Editing a nanobody against cyanate hydratase

The target was cyanate hydratase: MSRLDVTEKIITAKVMKGLKWADVAAKLNLSKEWVTAACLGQMTLNAEQAKIIAEIFDLSDEDQKWLMVTPCKGSLPTAVPTDPLIYRFYEMINVYGTTIKQLIHEEFGDGIMSAIDFKMDLQRVADPMGDRVNIVLNGKFLPYKQF

The starting nanobody, numbered sequentially along its chain, was: QVQLQESGGGLVQAGGSLRLSCAASGGTDSIYAMAWFRQAPGKAREFAAGILWFSGRTDYEDSVKGRFTISRDNAKNTMYLQMNSLKPEDTAVYYCAADVNDYSNTVSGEELYDYWGKGTQVTVSS

Predicted starting complex, target first:
Amino acid sequence: MSRLDVTEKIITAKVMKGLKWADVAAKLNLSKEWVTAACLGQMTLNAEQAKIIAEIFDLSDEDQKWLMVTPCKGSLPTAVPTDPLIYRFYEMINVYGTTIKQLIHEEFGDGIMSAIDFKMDLQRVADPMGDRVNIVLNGKFLPYKQF
Amino acid sequence: QVQLQESGGGLVQAGGSLRLSCAASGGTDSIYAMAWFRQAPGKAREFAAGILWFSGRTDYEDSVKGRFTISRDNAKNTMYLQMNSLKPEDTAVYYCAADVNDYSNTVSGEELYDYWGKGTQVTVSS
């Protein structure tokens, strides 16, 4: 059994019980963005969190232990995403990545935006022409240091 | 330890406006969300408006939507509540609250908030 098998069990239970990621996250008092990432095998849960998730998704004690194991980050099966929704984020980086780099470096200097010291807020925004997906990404700027 | 200080309360005629302020000091780098709660005489304290600090996303109790506007000034670590078209039922003690330990996507749960101000009285005369 692997961590991936536990992720499939979680997804199956979510479907069968009609659960929503936001409601699962509320039981942990954490963001839906972080809790969903953890449930999909991209973050480590502590013992208390793993117990709550195991109860929600009807997981065994063995499955629960897997939730606390440091995961392999990056679960997409290919370098170029094939899922249409995920691909659009890949396309955005192809078109705007150099723009983002130019603007960040101009403002902050040589460095990167952390995805570790990081927060995300994903929301549906009402619009008469069709509702929009709004995503706020907030990451610490980390400069390259001389050494 | 986050410390919260409300100001701007007072007496106003129905239809009038007030602007409340809440200045945060101390470990303010850890603030995840801030909110205004209010307690009318003889009633339970209830959520009025809240804001996620890092994104600026706001939420409002239905009875105040369109009349109240919550905002923040990150440089001053200060939250504001602009209250317009005030009604006598808005009369309450208004409390500022800060969440530093819970990272919930909602801002409306009273149990999420670790630090509370002393409150400021708002009285709306008819």

All structures and outcomes described here were computed, and none was measured in an experiment.

Round 1 made the edits Ser55Asp+Arg57Gly in the binder's CDR2 loop. Ser55 had hydrogen-bonded to target Asp121 and touched Val136, while Arg57 had formed a salt bridge with Asp121 and rested against Gln123. The variant was predicted to bind far more weakly than its parent, the starting design, and had no reliable pose. Removing a positive partner from Asp121 while placing a negative charge beside it probably turned attraction into repulsion.

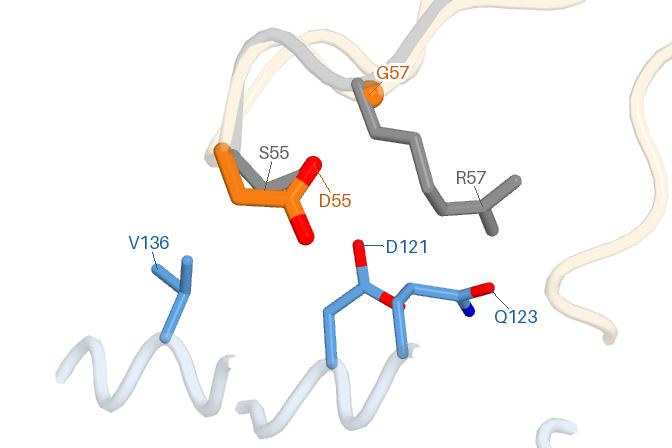
Ser55Asp+Arg57Gly laid onto the parent's pose near target Asp121, Gln123 and Val136, with old side chains gray, new ones orange and target residues blue. In every panel, a dashed line is a polar contact in that particular model; the text counts only contacts that most of the models share.

Round 2 paired Arg57Glu+Asn105Lys. Arg57 had bridged to target Asp121, and Asn105, in CDR3, had touched target Ser31 and hydrogen-bonded to Glu33 and the Lys32 backbone. These edits were predicted to impair binding severely, leaving no credible pose. Glutamate would face the like charge of Asp121, and lysine might crowd the second site.

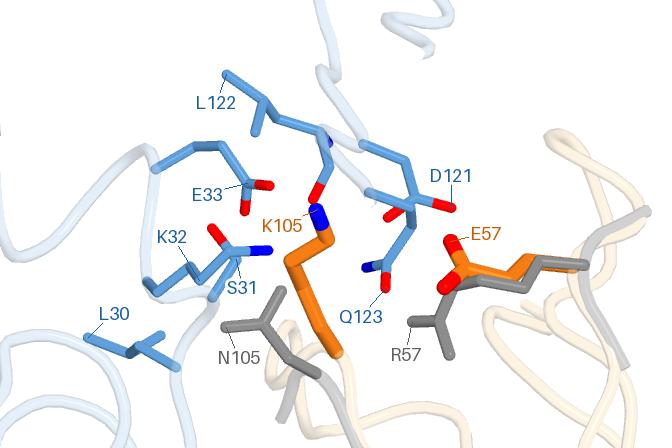
Arg57Glu+Asn105Lys laid onto the parent's pose near target Lys32, Glu33, Asp121 and Gln123.

Round 3 tested Val100Thr+Tyr103Thr in CDR3. Val100 had no steady target contact, whereas Tyr103 had lain against target Leu30 and formed backbone-to-backbone hydrogen bonds with Asn29 and Ser31. This design was predicted to bind more tightly and became the parent. Thr100 stayed clear of the target, Thr103 kept only the Ser31 bond, and binder Asn105 traded its Lys32 contacts for a hydrogen bond to the target's Met120 backbone. The contacts did not explain the gain, though threonine's preference for an extended backbone may have suited this pairing.

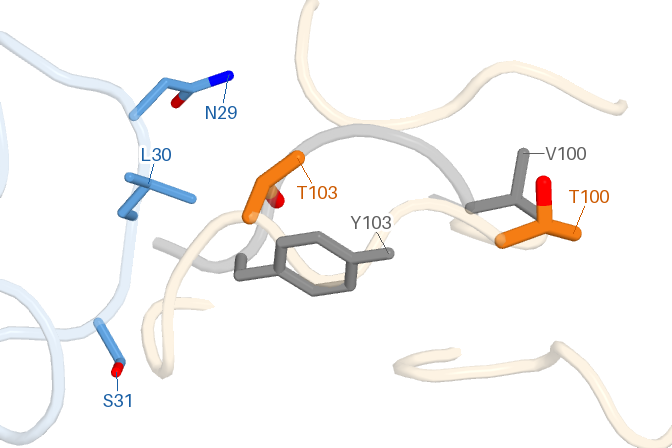
Val100Thr+Tyr103Thr with target Asn29, Leu30 and Ser31.

Round 4 introduced Arg57Ser+Asn105Ser. Arg57 still held target Asp121, and Asn105 touched Ser31 and bonded to Glu33 and the Met120 backbone. Much weaker binding was predicted, with no dependable pose. Serine has neither arginine's charge nor its reach, so the lost salt bridge was a likely cause.

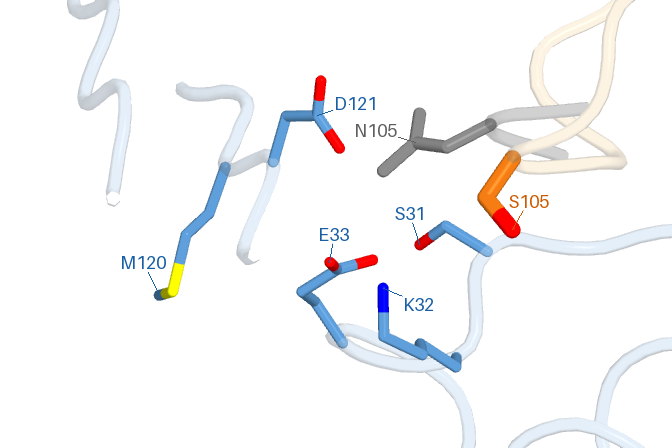
Asn105Ser laid onto the parent's pose near target Ser31, Glu33 and Met120.

Round 5 made two conservative CDR3 edits, Ser104Thr+Leu112Ile. Ser104 had touched target Leu30, and Leu112 had grazed Asn29. Predicted binding was essentially unchanged, and the parent was kept. Thr104 settled against Asn29 and binder Thr103 regained its backbone bond there, but Ile112 made no steady contact and binder Phe54 lost touch with target Val136. These small shifts may have cancelled out.

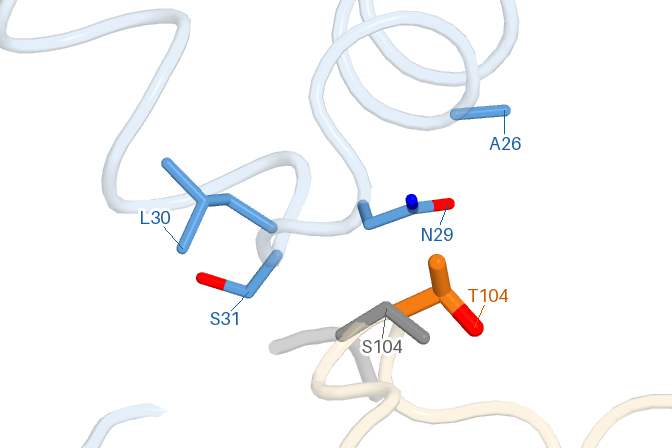
Ser104Thr with target Asn29 and Leu30.

Round 6 combined Asp102Thr+Asn105Ser. Asp102, in CDR3, had only brushed target Leu30, while Asn105 had contacted Ser31, Glu33 and Met120. The pair was predicted to improve binding and was carried forward. Thr102 rested against Asn29, Ser105 hydrogen-bonded to the Lys32 backbone, and binder Thr103 recovered its backbone bond with Asn29. Small, neutral side chains may have let CDR3 sit more snugly along this target loop. The result also pointed to Arg57Ser as the trouble in round 4.

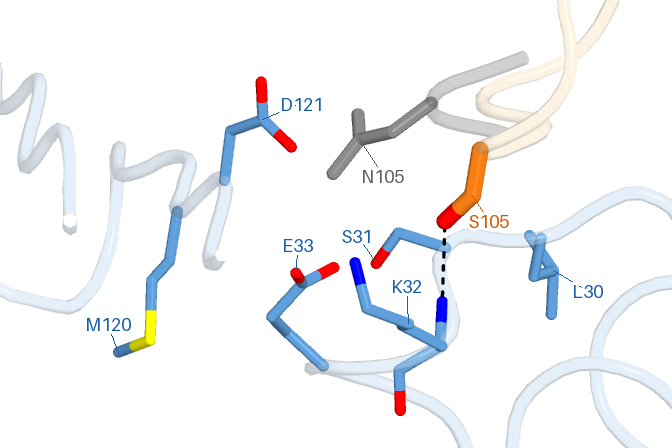
Asn105Ser with target Ser31, Lys32, Glu33 and Met120.

Round 7 tried Thr102Ser+Thr103Tyr. Thr102 had leaned on target Asn29, and Thr103 had paired with the backbone of Asn29 and Ser31. The variant was predicted to bind more weakly. Tyr103 preserved both bonds and added contact with Leu30, while Ser102 scarcely reached Asn29. Losing the methyl group at 102 may have loosened the fit, and the added ring evidently did not compensate.

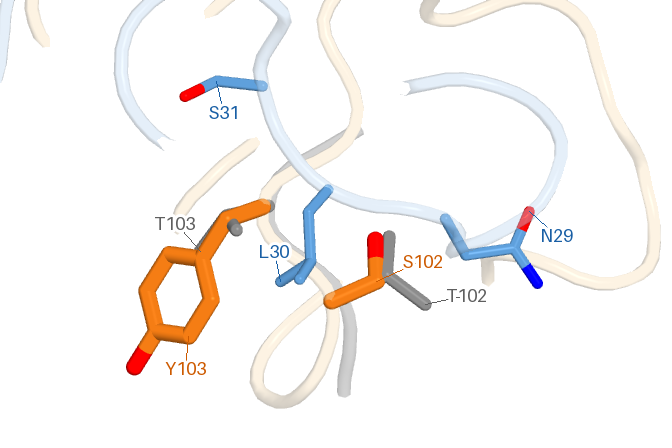
Thr102Ser+Thr103Tyr with target Asn29, Leu30 and Ser31.

Round 8 joined Thr103Tyr+Thr106Val. Thr103 had made its two backbone bonds, and Thr106, also in CDR3, had no steady target contact. Binding was predicted to be weaker than the parent's. Tyr103 again kept the bonds and touched target Leu30, and Val106 lightly met Ala26. The contacts offered no explanation, but tyrosine at 103 was common to this round and the previous one.

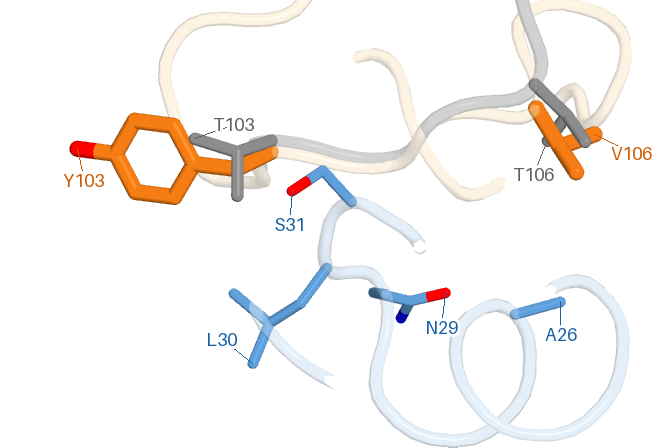
Thr103Tyr+Thr106Val with target Ala26, Asn29, Leu30 and Ser31.

Round 9 made Asp99Arg+Thr103Gly. Asp99, in CDR3, had no regular target contact, while Thr103 had bonded to target Asn29 and Ser31. The edits were predicted to impair binding greatly, and no convincing pose emerged. Glycine can form the same backbone bonds, but its flexibility makes them costlier to hold. The charge reversal at 99 might also have reshaped the loop.

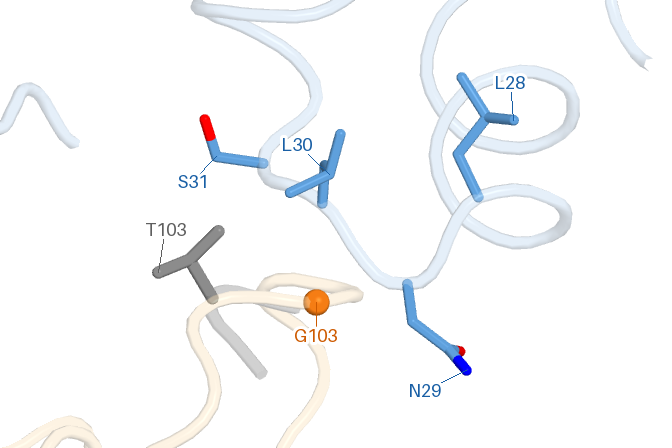
Thr103Gly laid onto the parent's pose near target Asn29, Leu30 and Ser31.

Round 10 tested Ser105Gln+Leu112Gln. Ser105 had hydrogen-bonded to the target's Lys32 backbone, and Leu112 had rested on Asn29. This variant was predicted to bind much more weakly and lacked a trustworthy pose. Glutamine may have been too long for position 105, too polar to replace leucine at 112, or both.

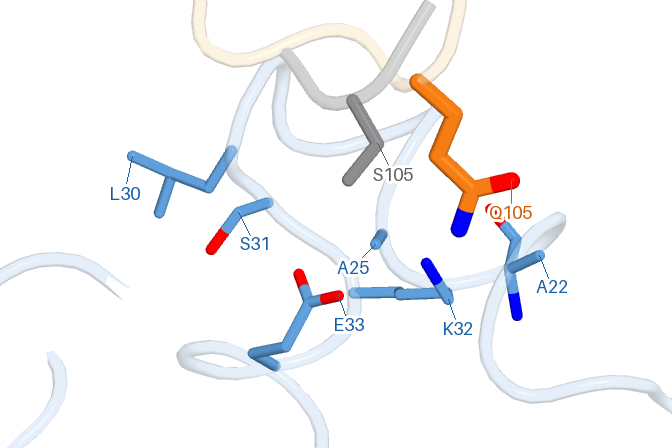
Ser105Gln with target Ser31, Lys32 and Glu33.

Round 11 returned to CDR2 with Leu52Phe+Arg57His. Leu52 had skimmed target Asp121, and Arg57 had supplied the salt bridge to it. A large loss of binding was predicted, and the pose was uncertain. Histidine is shorter than arginine and mostly uncharged at neutral pH, so it probably could not sustain the bridge. The ring at 52 may have added crowding.

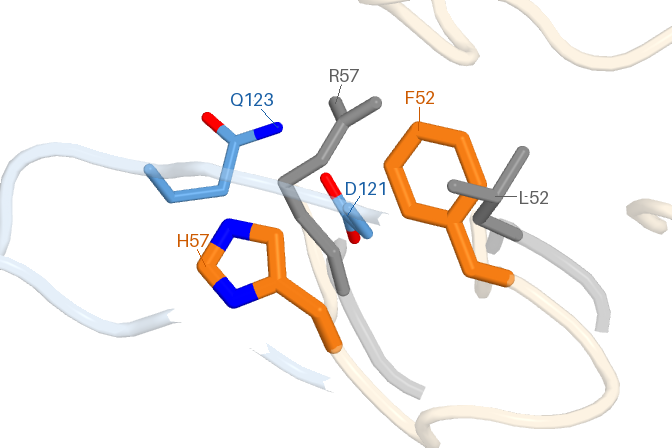
Leu52Phe+Arg57His with target Asp121 and Gln123.

Round 12 paired Ser55Asn+Arg57Glu, replacing the residues that had given target Asp121 its hydrogen bond and salt bridge. The design was predicted to bind far more weakly, without a settled pose. Asparagine can still donate a hydrogen bond, so the charge reversal at 57 was the likelier cause.

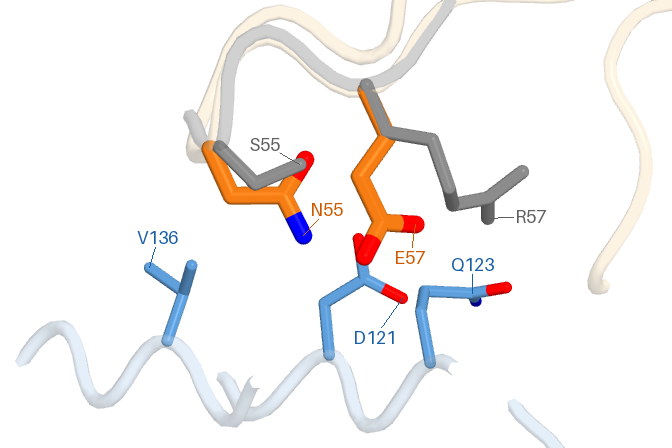
Ser55Asn+Arg57Glu laid onto the parent's pose near target Asp121, Gln123 and Val136.

Round 13 introduced Phe54Gly+Ser104Gly. Phe54, in CDR2, had spread across target Lys119, Met120, Asp121, Val136 and Asn138, and Ser104 had touched Asn29. The edits were predicted to impair binding sharply, and no reliable pose remained. Removing the ring presumably left a broad patch of the target's strands uncovered, while two glycines may have loosened both loops.

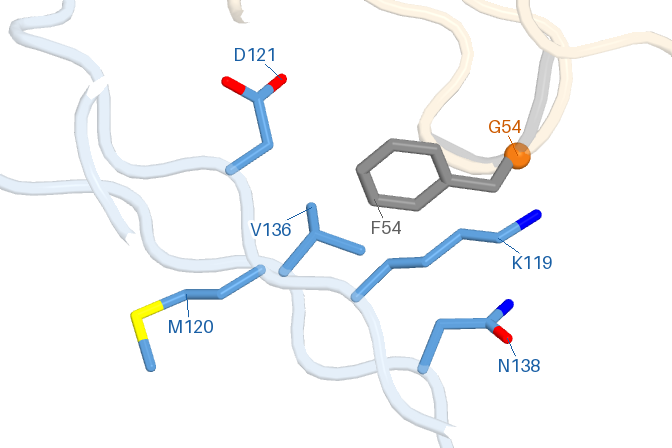
Phe54Gly laid onto the parent's pose near target Lys119, Met120, Asp121, Val136 and Asn138.

Round 14 tried Leu52Ile+Leu112Glu. Leu52 had lightly touched target Asp121, and Leu112 had lain against Asn29. Binding was predicted to be far weaker, with no credible pose. A charged side chain at 112 may have disrupted the packing that leucine provided.

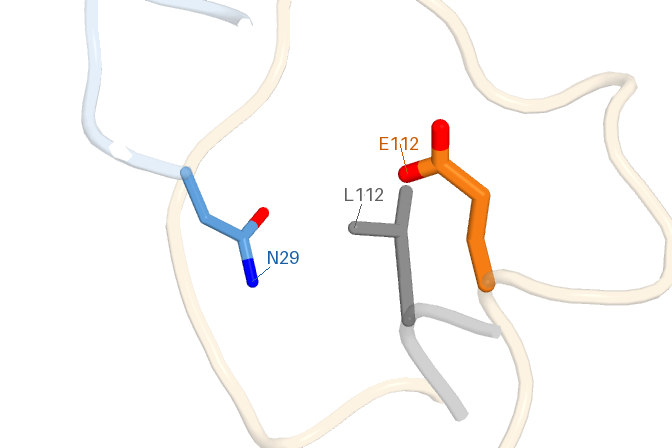
Leu112Glu with target Asn29.

Round 15 combined Leu52Ile+Thr106Val. Leu52 had sat at the edge of target Asp121, and Thr106 had made no lasting target contact. The variant was predicted to bind more tightly and became the parent. Ile52 still only brushed Asp121, Val106 grazed Ala26, and binder Ser104 gained a backbone-to-backbone hydrogen bond with Asn29. The new side chains may have helped by shaping the loops, though neither could be credited alone. In hindsight, Thr103Tyr was the likelier liability in round 8, and Leu112Glu in round 14.

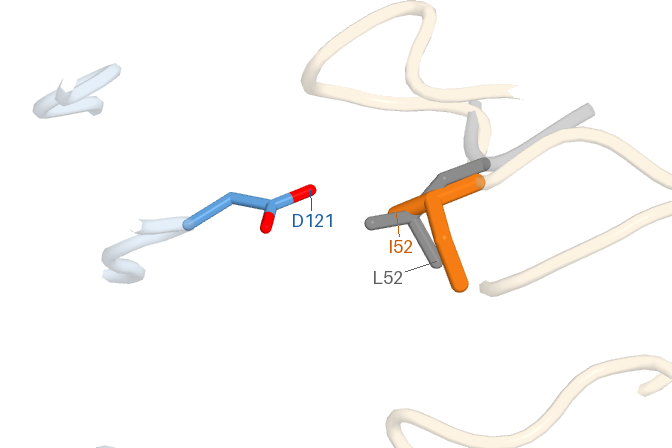
Leu52Ile with target Asp121.

Round 16 made Ser55Tyr+Leu112Tyr. Ser55 had bonded to target Asp121 and touched Val136, and Leu112 had rested on Asn29. These edits were predicted to impair binding severely, leaving no dependable pose. Tyrosine was probably too bulky for one or both sites, particularly the one that small serine had filled.

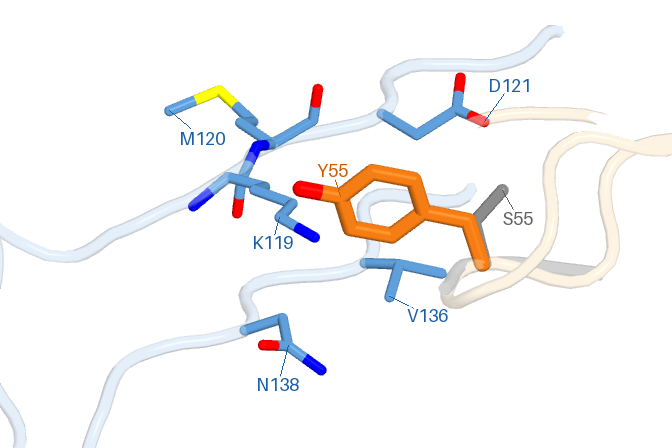
Ser55Tyr laid onto the parent's pose near target Asp121 and Val136.

The best design came from round 15 and carried Leu52Ile+Val100Thr+Asp102Thr+Tyr103Thr+Asn105Ser+Thr106Val. It was predicted to bind far more tightly than the starting nanobody, although its modelled interface was only moderately certain.

Its sequence was: QVQLQESGGGLVQAGGSLRLSCAASGGTDSIYAMAWFRQAPGKAREFAAGIIWFSGRTDYEDSVKGRFTISRDNAKNTMYLQMNSLKPEDTAVYYCAADTNTTSSVVSGEELYDYWGKGTQVTVSS

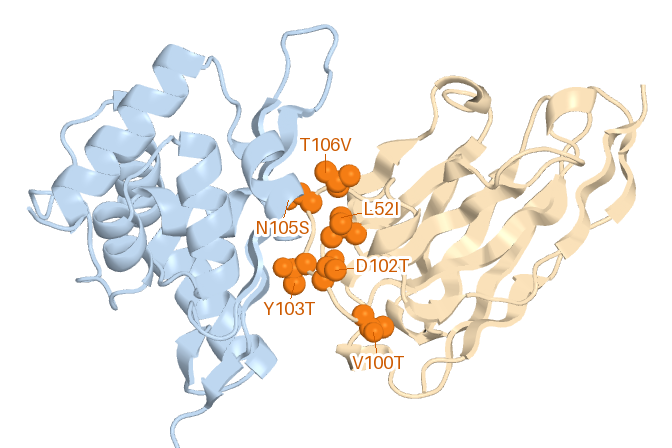
The final complex, with the target pale blue, the binder pale orange and side chains that differ from the start as orange spheres.

The predictions favored a binder that held two parts of this target. On the strands around target Asp121, they favored a broad aromatic ring at binder position 54, a small hydrogen-bond donor at 55 and a long, positive side chain at 57. Every variant lacking Arg57 was predicted to bind far more weakly, although each also carried a second edit.

Along target Asn29 to Lys32, the predictions favored backbone pairing supported by small, neutral, polar binder residues: threonine at 102 and 103, and serine at 104 and 105. Leucine or isoleucine suited 112, and isoleucine at 52 with valine at 106 suited the margins. Within the limits of paired edits, the predictions argued against negative charge facing target Asp121, glycine at contact positions, tyrosine at 55 or 103, long side chains at 105, and polar or charged replacements at 112.